The target was a SixA phosphatase family protein from Mariniradius.

Target sequence: MLALYLLRHGESTPVNSVSGDIGRNLTSTGREKLLQLAKLLKRKNINFDHLLVSPAKRTMETKSVLESELGDLDFEIDESLYEGIPRALIDAICRQPKEFKSILLVGHNPGISAVASYFSGDNFISLSPGMMAIIYFNLEDWKMLSANSGTLMEILH

Starting minibinder sequence: MEKIRLEYGGREFEVEGMKVYVDDDGPVIFELTKKFYDEEELDEELEKLKELYEKLREAVREEDESYSVGLFVNVKPEPDHWSVFAVIFITER

Predicted starting complex, target first:
């Protein structure tokens, strides 16, 4: 059993010429929503063996808000997750060692919604800021993941 | 070329040479659900879908770089056909 958690970063400030898109911060509303998500994850006793995160400010801040409730997470910054096509996200997930049983990916639309849909089969999944899709695979190794190989268990927001 | 307006998130986008209906409540701008019994017809439809996706993506990005367009395609092989579900959707970056 493998568990994949796909989280779109929280609500973020608009692009401006000073910081650009990559430097956009979370809004105070976005941070508060993520804090509630983190508390919910804690109540559900959900843990992650590893975190994949985009280098964008808003995804890194999303990680930090979760850590404020869950404690420090073992993580990896993956440049390909920023503006990555769905294939880049899939490849990043499928490269993970089989010893990790639960992986959180913090990323961006449209890629993160497309990947959630790709693994979950027949339904399109649209993730809003701060939403998390929970997908289970009856598989033992991330390299075995393929289209429709997962089951959408829940969307948390 | 004829320009068609899309509305999403309080924004209007010009999409060249296309007629597209957008659901005000969701990000989906095109949806396909179809069965194919011939692989050549399937391949042709998937290529048309990719072309449509690329045109929509380019048009939206040219109008407002804070938005992006995604493509989702699910092709399920069955004993005597392929079941296809595909979506083109618009989103904030």
């Amino acid at each position: 059993m493998l568990a994949l958690y796909l989280l779109r970063h929280g609500e973020s400030t608009p692009v401006n010429s000073v910081s650009g898109d990559i430097g956009r911060n979370l809004t105070s509303t976005g941070r508060e929503k993520l804090l509630q998500l983190a508390k919910l994850l804690k109540r559900k006793n959900i843990n992650f063996d590893h975190l994949l995160v985009s280098p964008a400010k808003r995804t890194m801040e999303t990680k930090s808000v979760l850590e404020s409730e869950l404690g420090d997470l073992d993580f990896e910054i993956d440049e390909s997750l920023y503006e990555g096509i769905p294939r880049a996200l899939i490849d990043a997930i499928c490269r993970q060692p089989k010893e990790f049983k639960s992986i959180l990916l913090v990323g961006h639309n449209p890629g993160i919604s497309a990947v959630a849909s790709y693994f979950s089969g027949d339904n399109f999944i649209s993730l809003s800021p701060g939403m998390m899709a929970i997908i289970y695979f009856n598989l033992e190794d991330w390299k075995m993941l393929s289209a429709n190989s997962g089951t959408l268990m829940e969307i948390l927001h | 070329m004829e320009k068609i307006r899309l509305e999403y998130g309080g924004r209007e986008f010009e999409v060249e040479g296309m007629k597209v209906y957008v659901d005000d409540d969701g990000p989906v701008i095109f949806e396909l659900t179809k069965k194919f019994y011939d692989e050549e017809e399937l391949d042709e439809e998937l290529e048309k879908l990719k072309e449509l996706y690329e045109k929509l993506r380019e048009a939206v990005r040219e109008e407002d770089e804070s938005y992006s367009v995604g493509l989702f395609v699910n092709v399920k092989p069955e004993p005597d056909h392929w079941s296809v579900f595909a979506v083109i959707f618009i989103t904030e970056r």

All structures and binding effects described here were computed, not measured.

## Variant 1: T91→S

Per the model, T91→S probably left affinity about the same. Like threonine, serine on this binder strand hydrogen-bonded to target N109 and lay against N109 and P110, suggesting that the hydroxyl sufficed without the methyl group. Elsewhere, salt bridges formed with target E83 and R24, while one with D122 and a contact with Y118 disappeared. The starting sequence remained the best design so far.

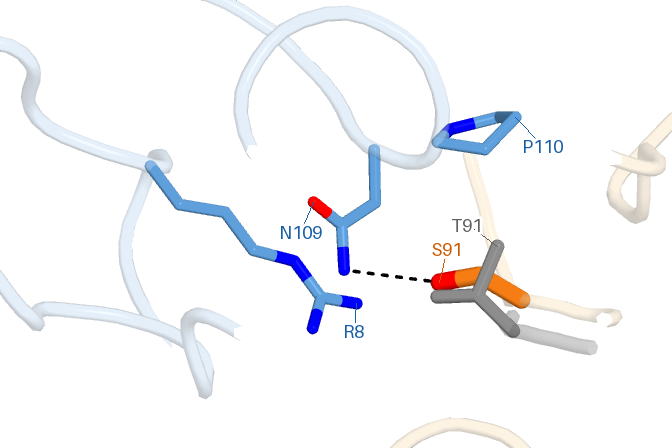
T91→S beside target R8, N109 and P110, with the old side chain gray, the new one orange and target residues blue. Dashes in these pictures mark polar contacts in a single prediction; the text counts only contacts that most of the models share.

## Variant 2: G70→A

Within the binder, G70→A sharply decreased predicted affinity. The glycine, in a strand, had only grazed target P110, and with alanine no reliable binding pose emerged. Even a methyl group may have been too much where the binder's sheet approached the proline.

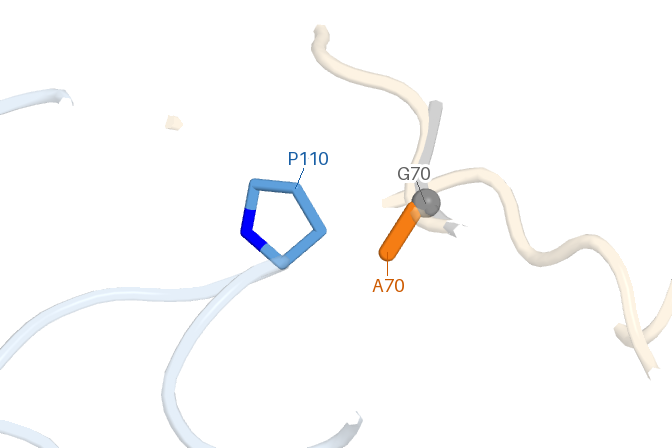
G70→A near target P110, with the variant laid onto the earlier design's pose.

## Variant 3: E58→K

E58→K was a probable impairment in the model, and a large one. This helical binder residue had made no stable contact with the target, yet the charge reversal left the complex without a dependable pose. The contacts did not explain the loss.

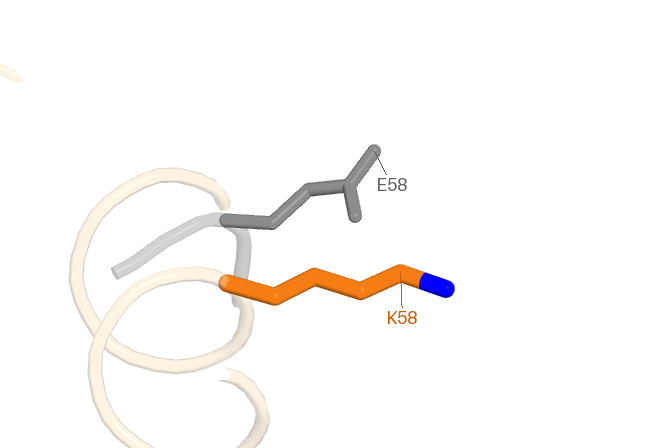
E58→K, with no target residue close enough to be drawn.

## Variant 4: F72→I, V87→I, E92→P

Together, F72→I, V87→I and E92→P greatly lowered modelled affinity. Binder F72 had rested against target S117, Y118 and F124, V87 had also met F124, and the backbone of E92 had hydrogen-bonded to R8. The variant could not be placed with confidence. Reshaped hydrophobic contacts or proline's disruption of a strand could have been responsible.

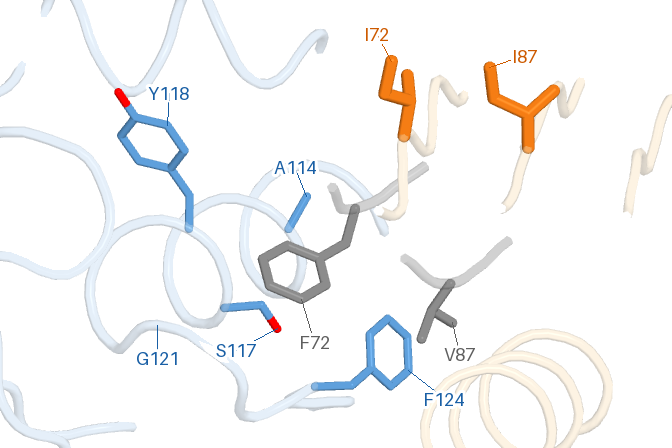
F72→I and V87→I with target A114, S117, Y118, G121 and F124.

## Variant 5: R93→Y

The R93→Y change decreased the binder's predicted affinity. The terminal arginine had formed salt bridges with target D21 and E83. Tyrosine touched both, along with Y82 and P110, and hydrogen-bonded to the E83 backbone, while the binder's backbone bond shifted from target R24 to R58. The neutral ring apparently could not compensate for losing a positive charge between acidic residues.

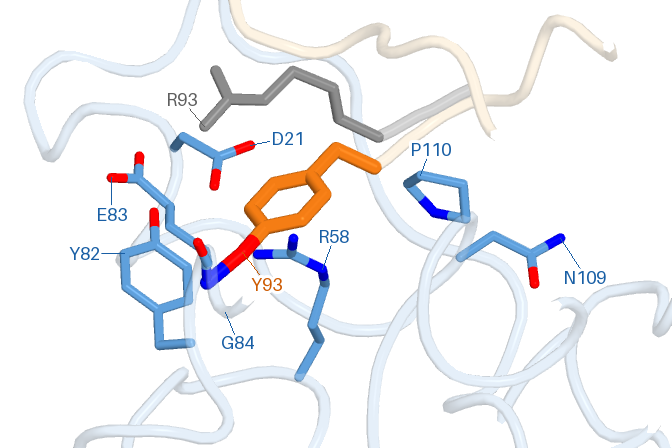
R93→Y among target D21, R58, Y82, E83 and P110.

## Variant 6: F85→A, V87→I, T91→W

The combination of F85→A, V87→I and T91→W was a large predicted impairment. Along one binder strand, F85 had covered target D122, N123 and F124, V87 had touched F124, and T91 had bonded to N109. No convincing pose remained. Alanine removed surface, and tryptophan replaced a small hydroxyl-bearing group with a bulky ring, but their effects could not be separated.

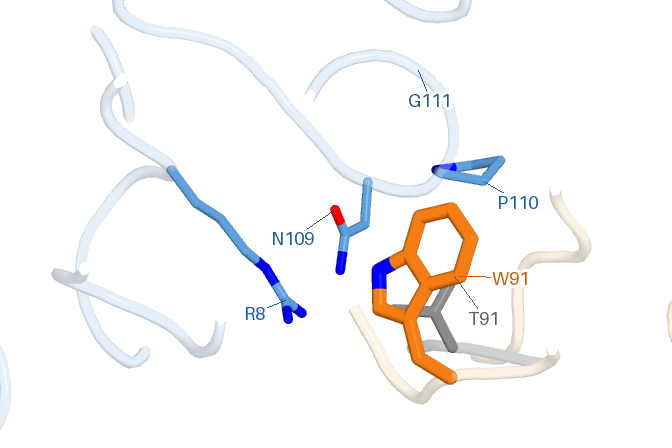
T91→W near target R8, N109 and P110, with the variant laid onto the earlier design's pose.

## Variant 7: F72→L

Per the model, F72→L probably lowered affinity severely, and the binding pose became uncertain. Leucine was still hydrophobic, but its branched side chain may have fitted target S117, Y118 and F124 less well than the flat ring had.

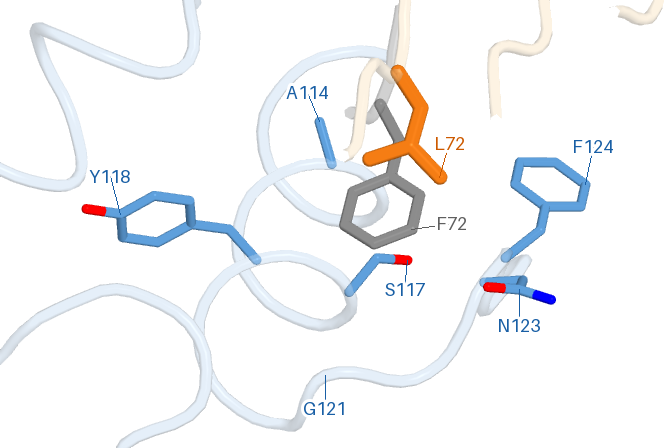
F72→L facing target S117, Y118 and F124.

## Variant 8: V87→W, T91→L, R93→K

The changes V87→W, T91→L and R93→K greatly decreased predicted affinity and yielded no trustworthy pose. Lysine kept the charge that had paired with target D21 and E83, but leucine could not reproduce the hydroxyl bond to N109, and tryptophan might have crowded F124. No single substitution could be blamed.

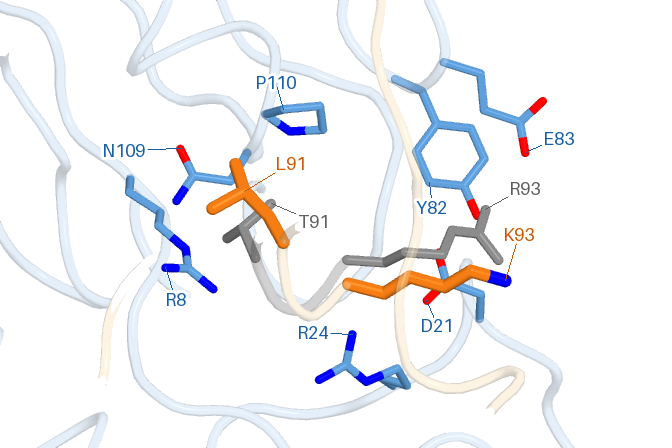
R93→K and T91→L near target D21, E83, N109 and P110.

## Variant 9: F72→L, V87→I, R93→L

F72→L with V87→I and R93→L was a probable impairment in the model, with no well-defined pose. The substitutions altered side chains that had met target F124 and removed the charge facing D21 and E83. The decline was smaller than with F72→L alone, but uncertain structures offered no explanation.

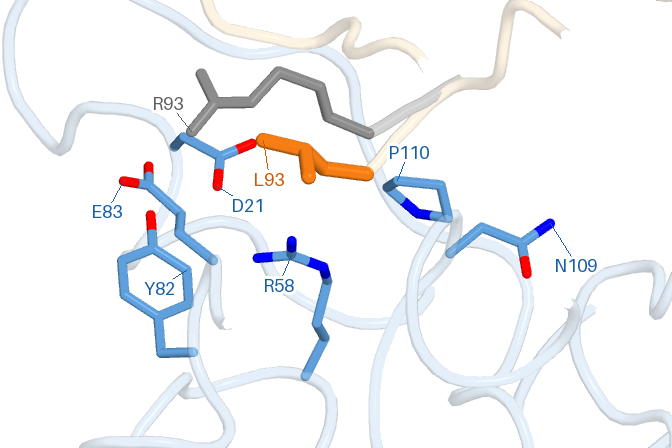
R93→L near target D21, Y82 and E83.

## Variant 10: E92→S

Per the model, E92→S probably lowered affinity. Serine kept the binder's backbone hydrogen bond to target R8 and added another bond to that arginine. The lost negative charge may have mattered more, since target R8 and R24 were both nearby and the glutamate had paired with R24 in variant 1.

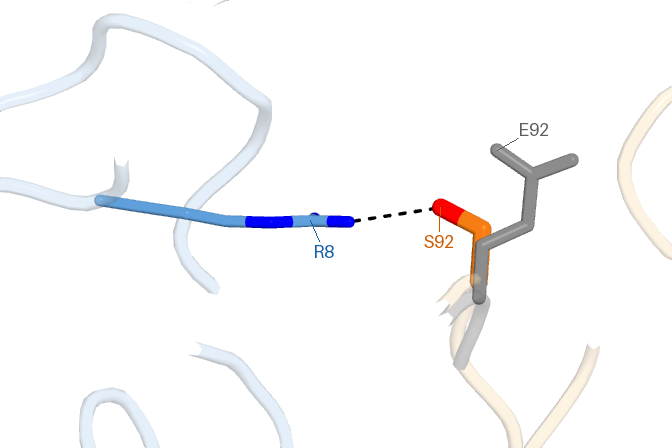
E92→S beside target R8.

## Variant 11: F72→S

Within the binder, F72→S decreased predicted affinity. Serine still reached target F124 but not S117 or Y118. Binder V28, N74 and K76 lost contacts with target F124, N148 and D122, respectively, although the binder's tail gained bonds to R24 and H9. Because serine did less harm than leucine, phenylalanine's advantage seemed to involve shape and not just hydrophobicity.

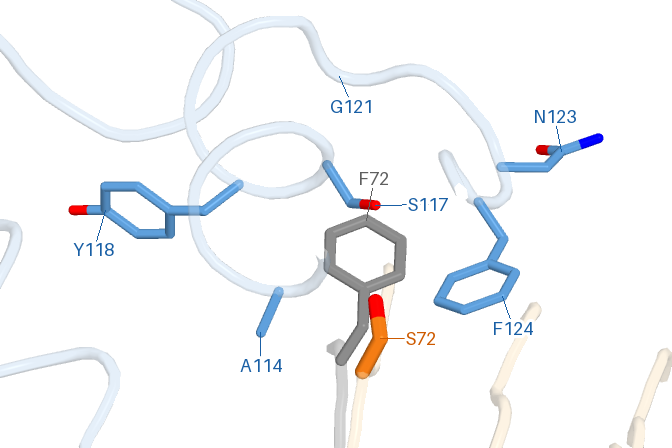
F72→S facing target S117, Y118 and F124.

## Variant 12: V28→Y, N74→L, V87→L

The set V28→Y, N74→L and V87→L was a severe predicted impairment, leaving the pose unresolved. Both binder valines had touched target F124, and N74 had hydrogen-bonded to D122, N148 and the G121 backbone. Leucine could not supply those bonds, though added bulk around F124 was an equally plausible cause.

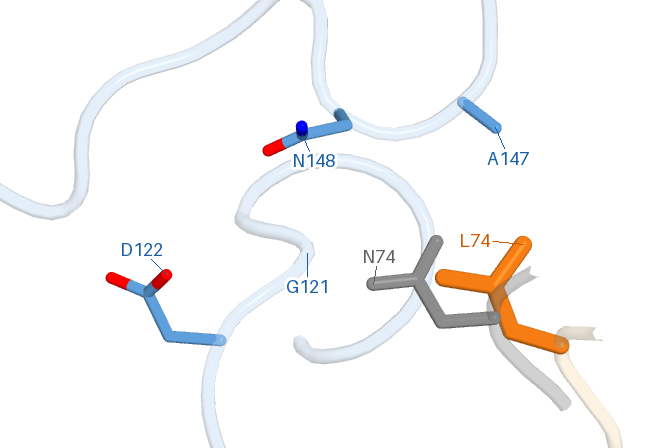
N74→L near target G121, D122 and N148.

## Variant 13: T33→K, R57→Y, T91→S

Per the model, T33→K, R57→Y and T91→S together probably boosted affinity. Binder positions 33, in a strand, and 57, in the helix, made no lasting target contact before or after. S91 kept the bond to target N109 but no longer touched P110. Elsewhere, binder E65 engaged target D21 and E92 met R24, while the F72 contact with target Y118 and the N74 bond to target N148 lapsed.

Since T91→S alone had been neutral, the other substitutions may have helped indirectly, but neither was tested alone. This became the best design so far, and all three were carried forward.

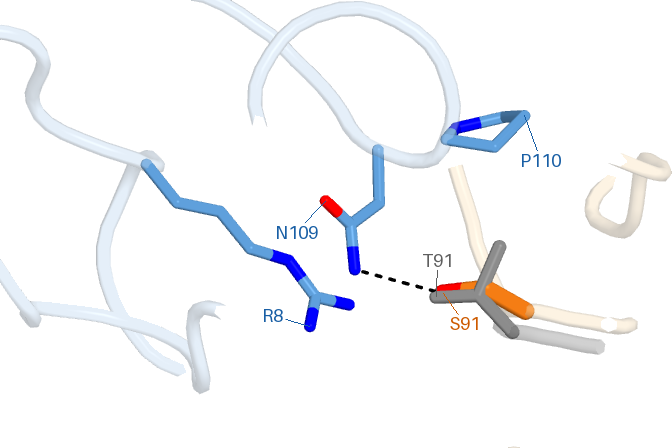
T91→S beside target R8, N109 and P110.

## Variant 14: F85→L

Added to that design, F85→L increased predicted affinity. Phenylalanine had lain against target N123 and F124, whereas leucine touched only N123. Farther along the strand, binder F89 gained contact with target A114, so the smaller side chain may have let the sheet settle closer to that helix. The substitution was kept in the new best design so far.

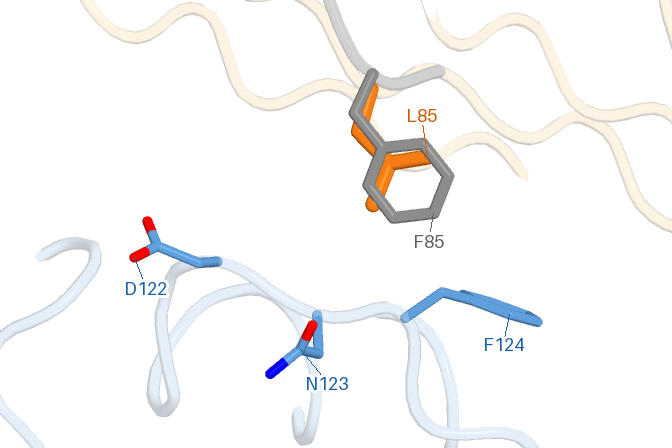
F85→L beside target D122, N123 and F124.

## Variant 15: D25→E, L42→M, R61→K

D25→E, L42→M and R61→K were a probable impairment of modelled binding relative to variant 14. Binder positions 25, in a loop, and 42, in the helix, remained without persistent target contacts, and K61 preserved the salt bridge to target E83. Binder N74 gained contact with target G121, while I29 lost its contact with target F124. These shifts did not clearly explain the decline, and the substitutions were dropped.

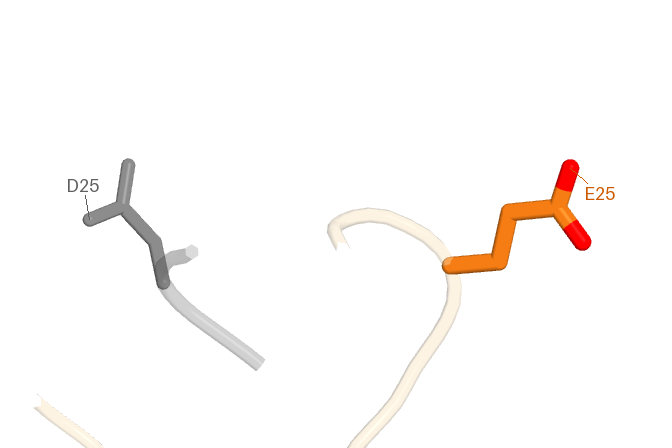
D25→E, with the old binder laid onto the new pose and no target residue close enough to be drawn.

## The resulting design

Variant 14 was the best overall, carrying T33→K, R57→Y, F85→L and T91→S. Its predicted binding was far better than that of the starting design, and its interface was modelled with confidence.

Final sequence: MEKIRLEYGGREFEVEGMKVYVDDDGPVIFELKKKFYDEEELDEELEKLKELYEKLYEAVREEDESYSVGLFVNVKPEPDHWSVLAVIFISER

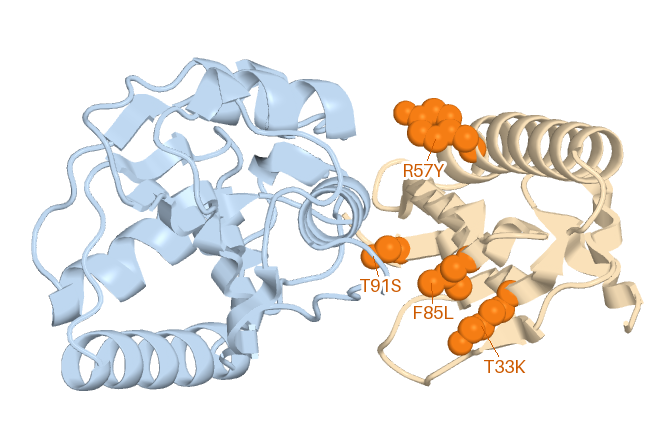
The final complex, with the target pale blue, the binder pale orange and the side chains that differ from the start as orange spheres.

## What the predictions favored

The predictions favored a hydrophobic sheet face around target F124, formed by binder I29, F72, V87 and F89. F72 also met target S117 and Y118, while F89 covered P110, S113 and A114. Phenylalanine was preferred to leucine or serine at binder position 72, glycine to alanine at 70, and leucine to phenylalanine at 85, beside target N123. V87 was never changed alone, so its tolerance remained unknown.

The polar part of the interface favored complementary groups: a small hydroxyl side chain at binder position 91 for target N109, glutamate at 92 near target R8 and R24, and arginine at 93 for target D21 and E83. Binder R61 also paired with E83.

The predictions argued against adding bulk at binder position 70, removing the ring at 72, trading the charges at 92 and 93 for extra neutral contacts, or reversing the charge at 58, even though that residue had no stable contact with the target.